Engineer: The target is a DUF4363 family protein from unclassified Bacillota, possibly just one domain of it: MRHWLSPLLVLALLFGGAMANARYVSKSVDGWCAGVEASLAAAEAEDWEGAREALGAVYASWDARQTYFHIMVEHAELDAAEALFAVSHSFAESEDGAEFRANTAELLTQLRLLDEMEEISIKNIL

The starting design is an 82-residue minibinder: SMIDYQKSELTKLRSKARAQHKKTSHKVKKTAYAIAISSIESLLDSLDEVEAKAGSMTPAEAADAEEFSALLGAFIMFIQNA

Predicted complex (target, then binder):
């Protein structure tokens, strides 16, 4: 008769875990986007050293979490963001304001897509 | 009936989980969906058992079925508000 307890606990843990994962992804993305925006603001103020430092700090945070993200998030979207970090860094090095702005805008869009895709996955189950 | 409602909600959840299991190529997510589907099927079987025993339960069995209905109902409300 108590055969219902285990499957109910398993299901609750799976849904609870999925919600916790979505929250972790969302908070990570918020932090990275804030750092990229700070980097762009520095570049717009002609503080290219500050822009490189801010972008470097964001990338360090991004890289530190890649083991988890490659397990839990789609690889194609992670690879796209990684490439945009590399291109944005290159333009921060050459101090190319127009290209830096364009590529950081694309990076922000790609980072926000990661969060959106994880929310859509949860909504598709519910 | 409460059992019919709960069966309907679990069947909808199973259908969504099956659709996601088929669509995803991500190994961890695919395994999680498979486990969810199996768990839902076990819960549906348990609801069928409660339904089949209606009117012939011992007091202990009836109390267990009430606890099951209450906790399953709470779970369904939880996912509906997520």

Where do they meet?

Analyst: Binder helices 2 and 3 cover the target's greasy N-terminal stretch, from Trp4 to Met19. Helix 1, the following loop and the start of helix 2 reach target residues around Met72 and from Glu118 to Leu126. All structures and effects here come from comparing computed predictions, not from measurement.

Engineer: Binder Ala17 has no steady contact, and Ile35 rests on target Leu14. Would A17V with I35T disrupt binding?

Analyst: No, predicted binding improves, making this mutant the incumbent, the best design so far. Val17 grazes target Phe15 and Ile125, while Thr35 keeps Leu14. Valine may fill a small gap, but neither mutation can be credited separately.

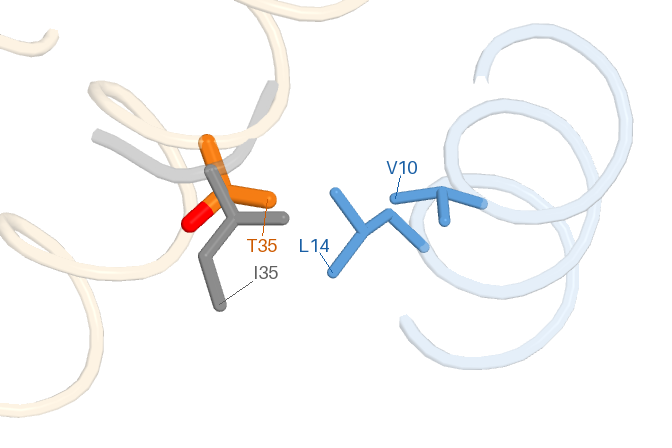
I35T beside target Val10 and Leu14, with the old side chain gray, the new one orange and target residues blue. Throughout, dashed lines are the polar contacts of just the one model drawn; the text counts only contacts that most of the models share.

Engineer: Binder Leu71 lies against target Trp4. After L71M, does binding go down?

Analyst: No, it stays level in the model, so Leu71 remains. Methionine touches target Trp4 and Leu5, while binder Asp64 loses its salt bridge to Arg2, perhaps an even trade.

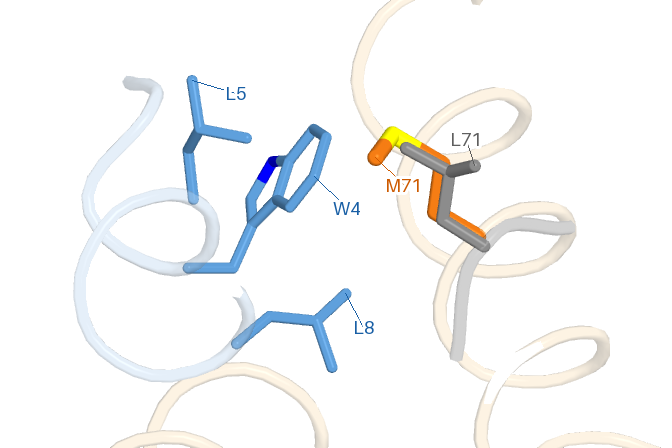
L71M with target Trp4, Leu5 and Leu8.

Engineer: Binder Phe68 touches target Trp4, and Phe75 spans Leu8, Leu11, Ala12 and Phe15. Would F68A plus F75M hurt?

Analyst: Yes, it's predicted to hurt badly. Ala68 still meets Trp4, but Met75 reaches only the two leucines, and binder Asp64 loses its polar bonds. Removing both rings probably hollows out the hydrophobic contact.

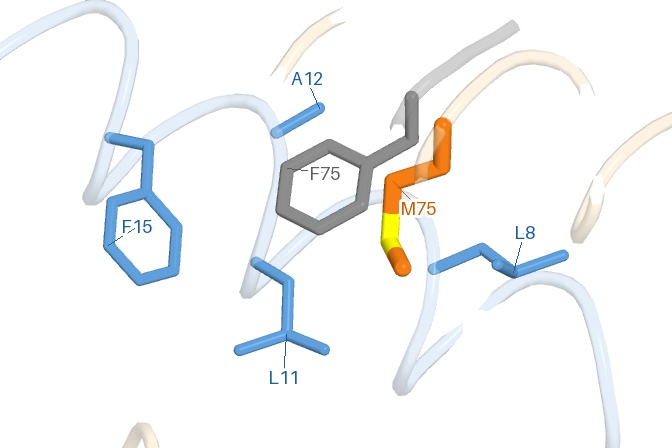
F75M with target Leu8, Leu11, Ala12 and Phe15.

Engineer: Binder Glu67 pairs with target Arg2 and touches Trp4, while Phe78 meets Met19. Would E67N with F78I disrupt binding?

Analyst: No, modelled binding looks undisturbed, and the incumbent stays. Asn67 keeps only Trp4, and Ile78 has no steady partner, suggesting that the salt bridge and Phe78's packing are dispensable.

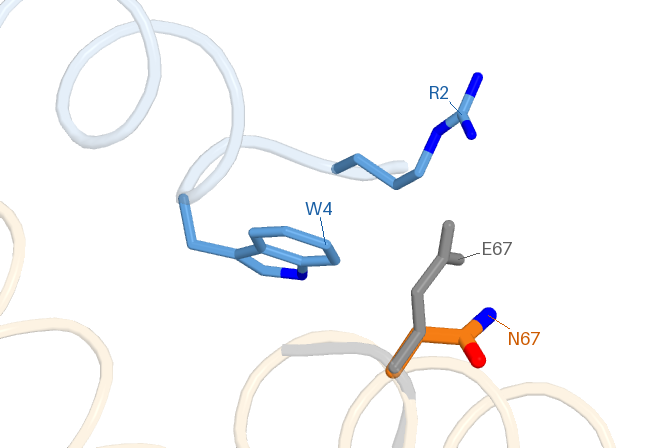
E67N with target Arg2 and Trp4.

Engineer: Binder Lys29 forms a salt bridge with target Glu118, and Thr35 touches Leu14. Does binding drop after K29F and T35I?

Analyst: Yes, the prediction goes down. Phe29 leans on target Met72 but cannot pair with Glu118, and Ile35 still meets Leu14. The lost charge is a plausible cause, though the reversion at 35 may contribute.

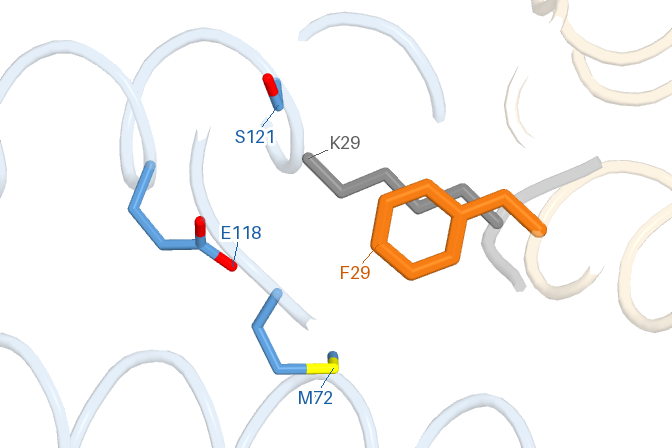
K29F with target Met72, Glu118 and Ser121.

Engineer: Would K29R, at that same partner of target Glu118, hurt how the binder sticks?

Analyst: No, it should help, and this mutant becomes the incumbent. Arg29 keeps the salt bridge and adds hydrogen bonds to target Ser121 and the Met72 backbone. Its broad guanidinium group offers more donors than lysine's amine, apparently tying together two separate target segments.

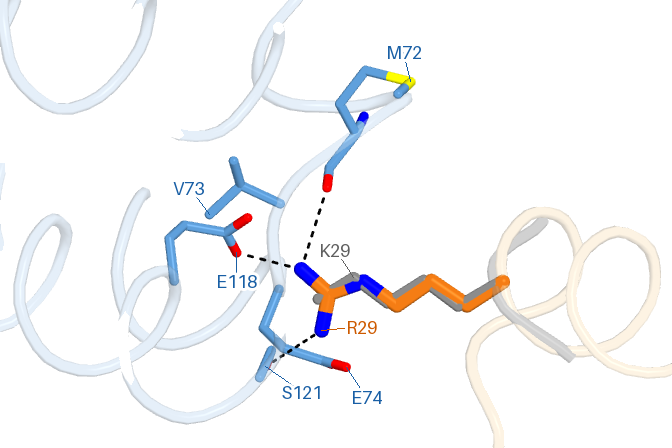
K29R with target Met72, Val73, Glu74, Glu118 and Ser121.

Engineer: Binder Ser42 touches target Pro7, and Leu71 touches Trp4. Would S42D with L71A disrupt binding?

Analyst: No, computed binding is about the same, so neither is kept. Both new residues retain their partners, suggesting some freedom in side chain choice here.

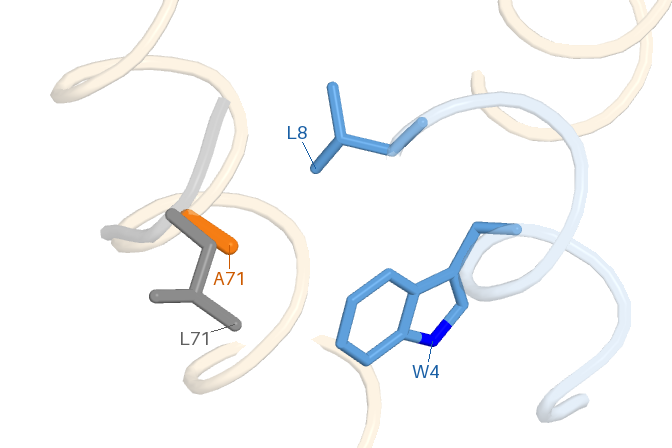
L71A with target Trp4 and Leu8.

Engineer: Binder Gln20 lies against target Asn124 and Ile125. After Q20E, does binding go down?

Analyst: Yes, predicted binding falls. Glu20 keeps both neighbors and even hydrogen-bonds to Asn124, but binder Lys16 loses its packing on Leu126 and contacts around Trp4 rearrange. Partly burying a negative charge may cost more than the new bond returns.

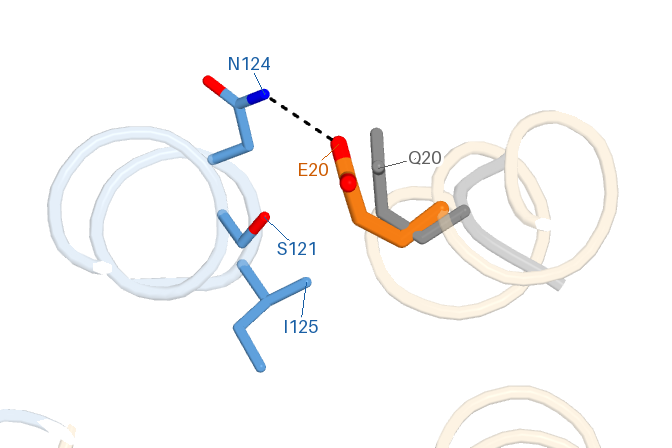
Q20E with target Ser121, Asn124 and Ile125.

Engineer: Would Q20E together with L71A hurt, changing those same contacts with target Asn124, Ile125 and Trp4?

Analyst: Yes, it's predicted to hurt. Glu20 bonds to Asn124 again, Ala71 only brushes target Leu5 and Leu8, and binder Arg29 loses Ser121. Since Q20E alone also falls short, it is the likelier cause.

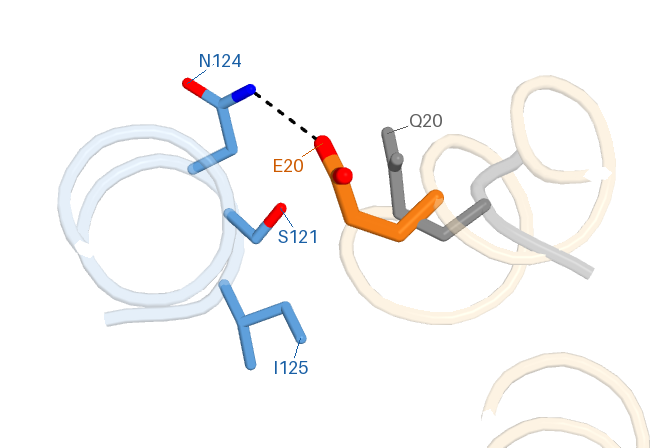
Q20E in the double mutant, with target Ser121, Asn124 and Ile125.

Engineer: Binder Ile79 contacts target Phe15 and Leu126. Would I79M disrupt binding?

Analyst: Yes, modelled binding weakens. Met79 keeps Phe15 but misses Leu126, and neighboring contacts shift. The branched, stiffer isoleucine probably fits better between the two.

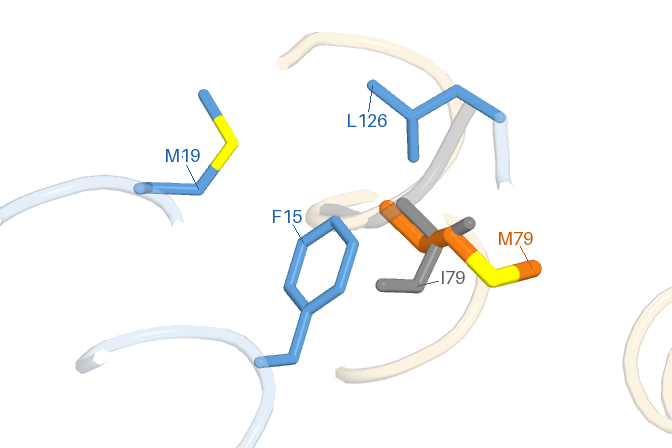
I79M with target Phe15, Met19 and Leu126.

Engineer: Binder Arg29 links target Met72, Glu118 and Ser121, while Asp64 bonds to Arg2 and Trp4. Does binding drop after R29K and D64R?

Analyst: Yes, the prediction goes down. Lys29 keeps only Glu118, undoing the earlier gain. Arg64 just skims target Met1, Arg2 and Trp4, and like charges may repel, but its own share is unclear.

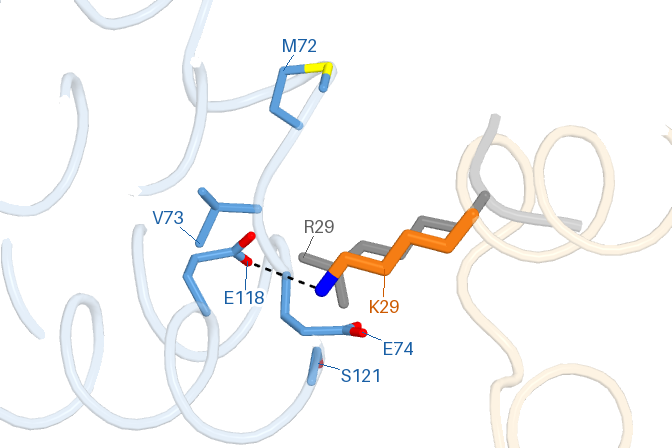
R29K with target Met72, Val73, Glu74, Glu118 and Ser121.

Engineer: In the binder's loop, His26 hydrogen-bonds to the target's Ile71 backbone and touches Met72 and Glu74. Would H26N hurt?

Analyst: No, likely no real effect, and His26 stays. Asparagine gives up the packing but preserves the hydrogen bond, which may be what matters here.

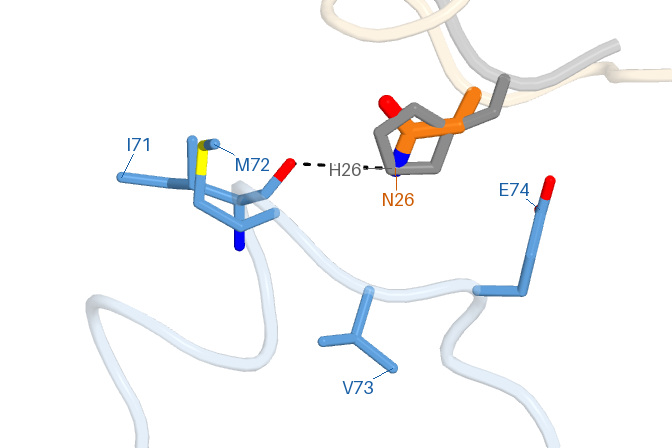
H26N with target Ile71, Met72, Val73 and Glu74.

Engineer: Binder Ser38 has no steady target contact. Would S38K disrupt binding?

Analyst: No, predicted binding looks undisturbed, leaving the incumbent in place. Lysine finds no partner either and presumably faces solvent.

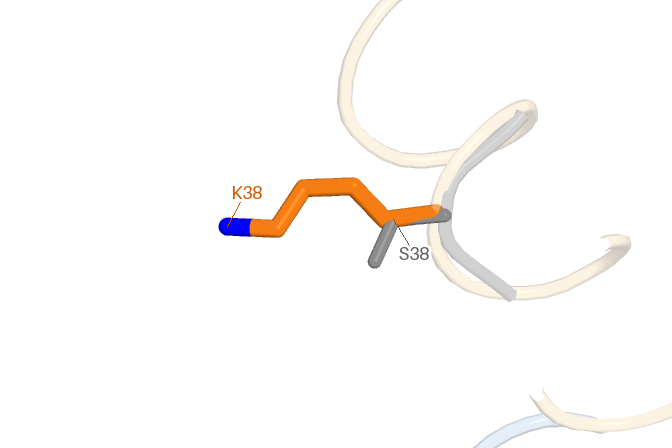
S38K, with no target residue close enough to be drawn.

Engineer: Binder Tyr33 rests on target Ile125, and Ala36 lightly touches Leu11 and Leu14. After Y33F and A36F, does binding go down?

Analyst: Yes, steeply, in the model. Phe33 keeps Ile125, and Phe36 presses on target Leu11, Leu14 and Phe15, while binder Leu13 and Phe75 lose Phe15. A ring at 36 probably crowds a snug interface, although the missing tyrosine hydroxyl could also matter.

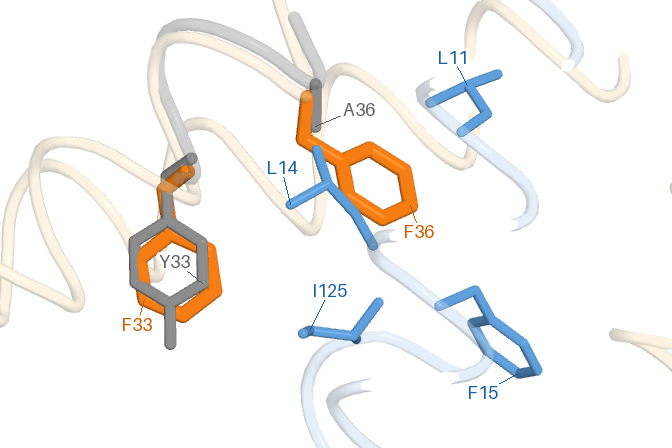
A36F and Y33F with target Leu11, Leu14, Phe15 and Ile125.

Engineer: Would R29M hurt, given the arginine's bonds to target Met72, Glu118 and Ser121?

Analyst: Yes, it's predicted to hurt. Met29 makes no steady contact, and binder Tyr33 loses Ile125. Length without charge or hydrogen-bond donors seems insufficient.

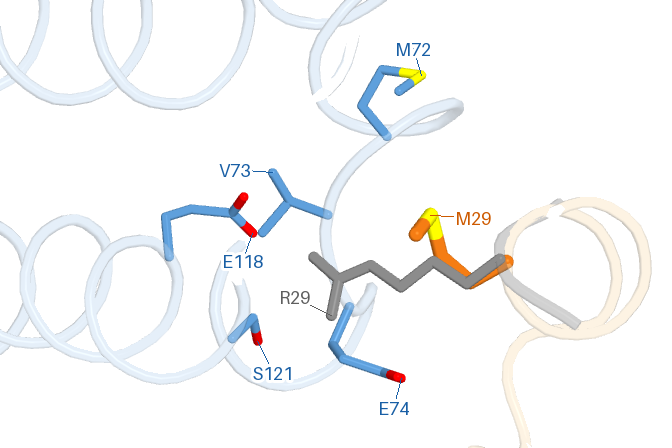
R29M with target Met72, Val73, Glu74, Glu118 and Ser121.

Engineer: Binder His26 meets target Ile71, Met72 and Glu74, and Leu71 meets Trp4. Would combining H26N and L71A disrupt binding?

Analyst: No, computed binding holds steady, and the incumbent stands. Asn26 keeps the backbone bond and Ala71 keeps Trp4. Binder Thr24 and Val28 pick up Glu74 and Met72, possibly compensating for the lost ring.

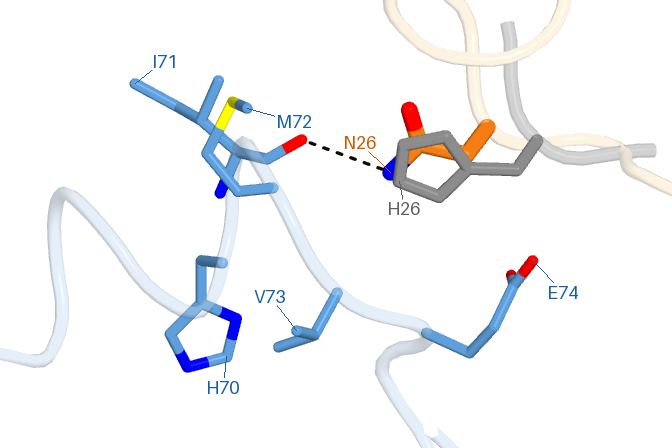
H26N with target His70, Ile71, Met72, Val73 and Glu74.

Engineer: Does binding drop with L71A alone, trimming that binder leucine beside target Trp4?

Analyst: No, the prediction stays level, so it isn't adopted. Alanine still touches Trp4, which has enough other binder neighbors that leucine's bulk appears unnecessary.

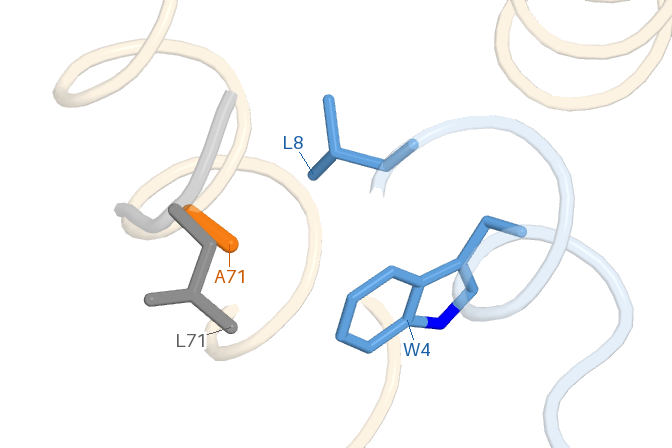
L71A alone, with target Trp4 and Leu8.

Engineer: Would R29A hurt, at the binder's link to target Met72, Glu118 and Ser121?

Analyst: Yes, it's predicted to hurt badly. Ala29 has no steady contact, and binder Lys16 loses its packing on Leu126. The drop exceeds methionine's, perhaps because alanine leaves a gap as well as removing the polar bonds.

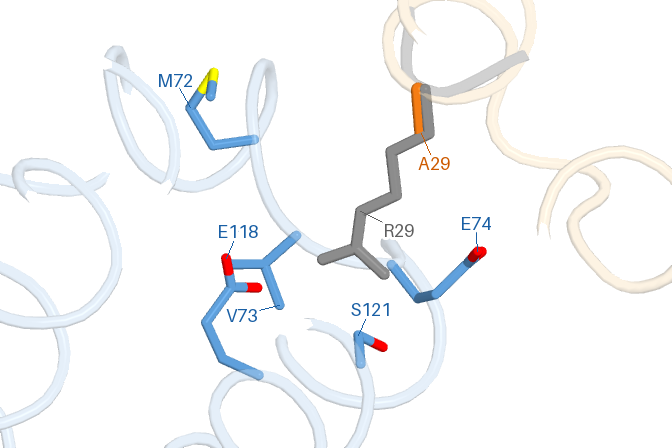
R29A with target Met72, Val73, Glu74, Glu118 and Ser121.

Engineer: Binder Phe68 sits against target Trp4, and Phe78 against Met19. Would F68N with F78Q disrupt binding?

Analyst: Yes, modelled binding is severely disrupted. Asn68 still touches Trp4, but Gln78 has no steady partner, and binder Asp64 and Glu67 lose Trp4 and Arg2, respectively. Both mutants lacking Phe68 fare very poorly, whereas the one with Ile78 holds up. That points toward Phe68, though it is never changed alone.

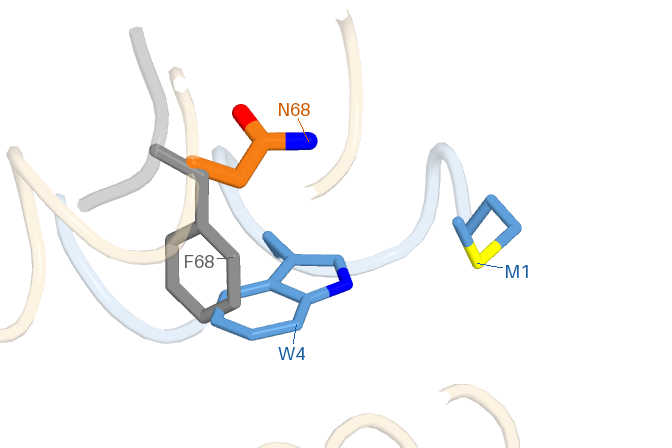
F68N with target Met1 and Trp4.

Engineer: Which design is best overall?

Analyst: The one carrying A17V, I35T and K29R, which has a confidently predicted interface and ranks above the start: SMIDYQKSELTKLRSKVRAQHKKTSHKVRKTAYATAISSIESLLDSLDEVEAKAGSMTPAEAADAEEFSALLGAFIMFIQNA

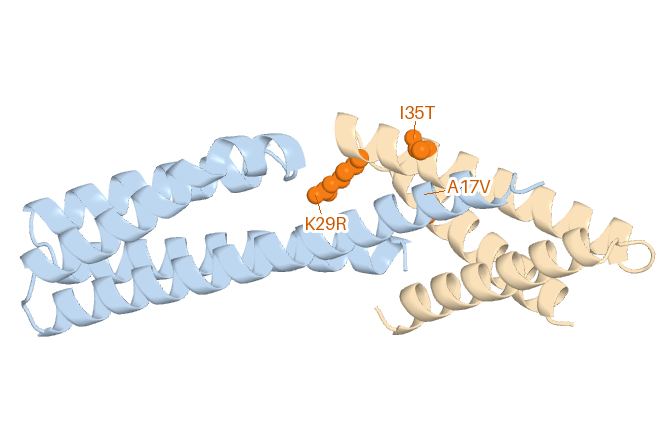
The final complex, target pale blue and binder pale orange, with side chains that differ from the start as orange spheres.

Engineer: So what does this target want from a binder?

Analyst: The predictions favor arginine at binder position 29, joining target Glu118, Ser121 and the Met72 backbone. They favor neutral Gln20 beside target Asn124, and branched Ile79 between Phe15 and Leu126. Aromatic Phe68 and Phe75 appear to carry the packing on the target's N-terminal helix, and Val17 with Thr35 helps as a pair, though that evidence comes from double mutants. Position 26 accepts either histidine or asparagine for its backbone bond, and 38, 42, 67 and 71 tolerate the changes tried.

They disfavor nonpolar residues at 29, glutamate at 20 and methionine at 79. Less certainly, they argue against a bulky ring at 36, a positive charge at 64 and giving up the rings at 68 and 75.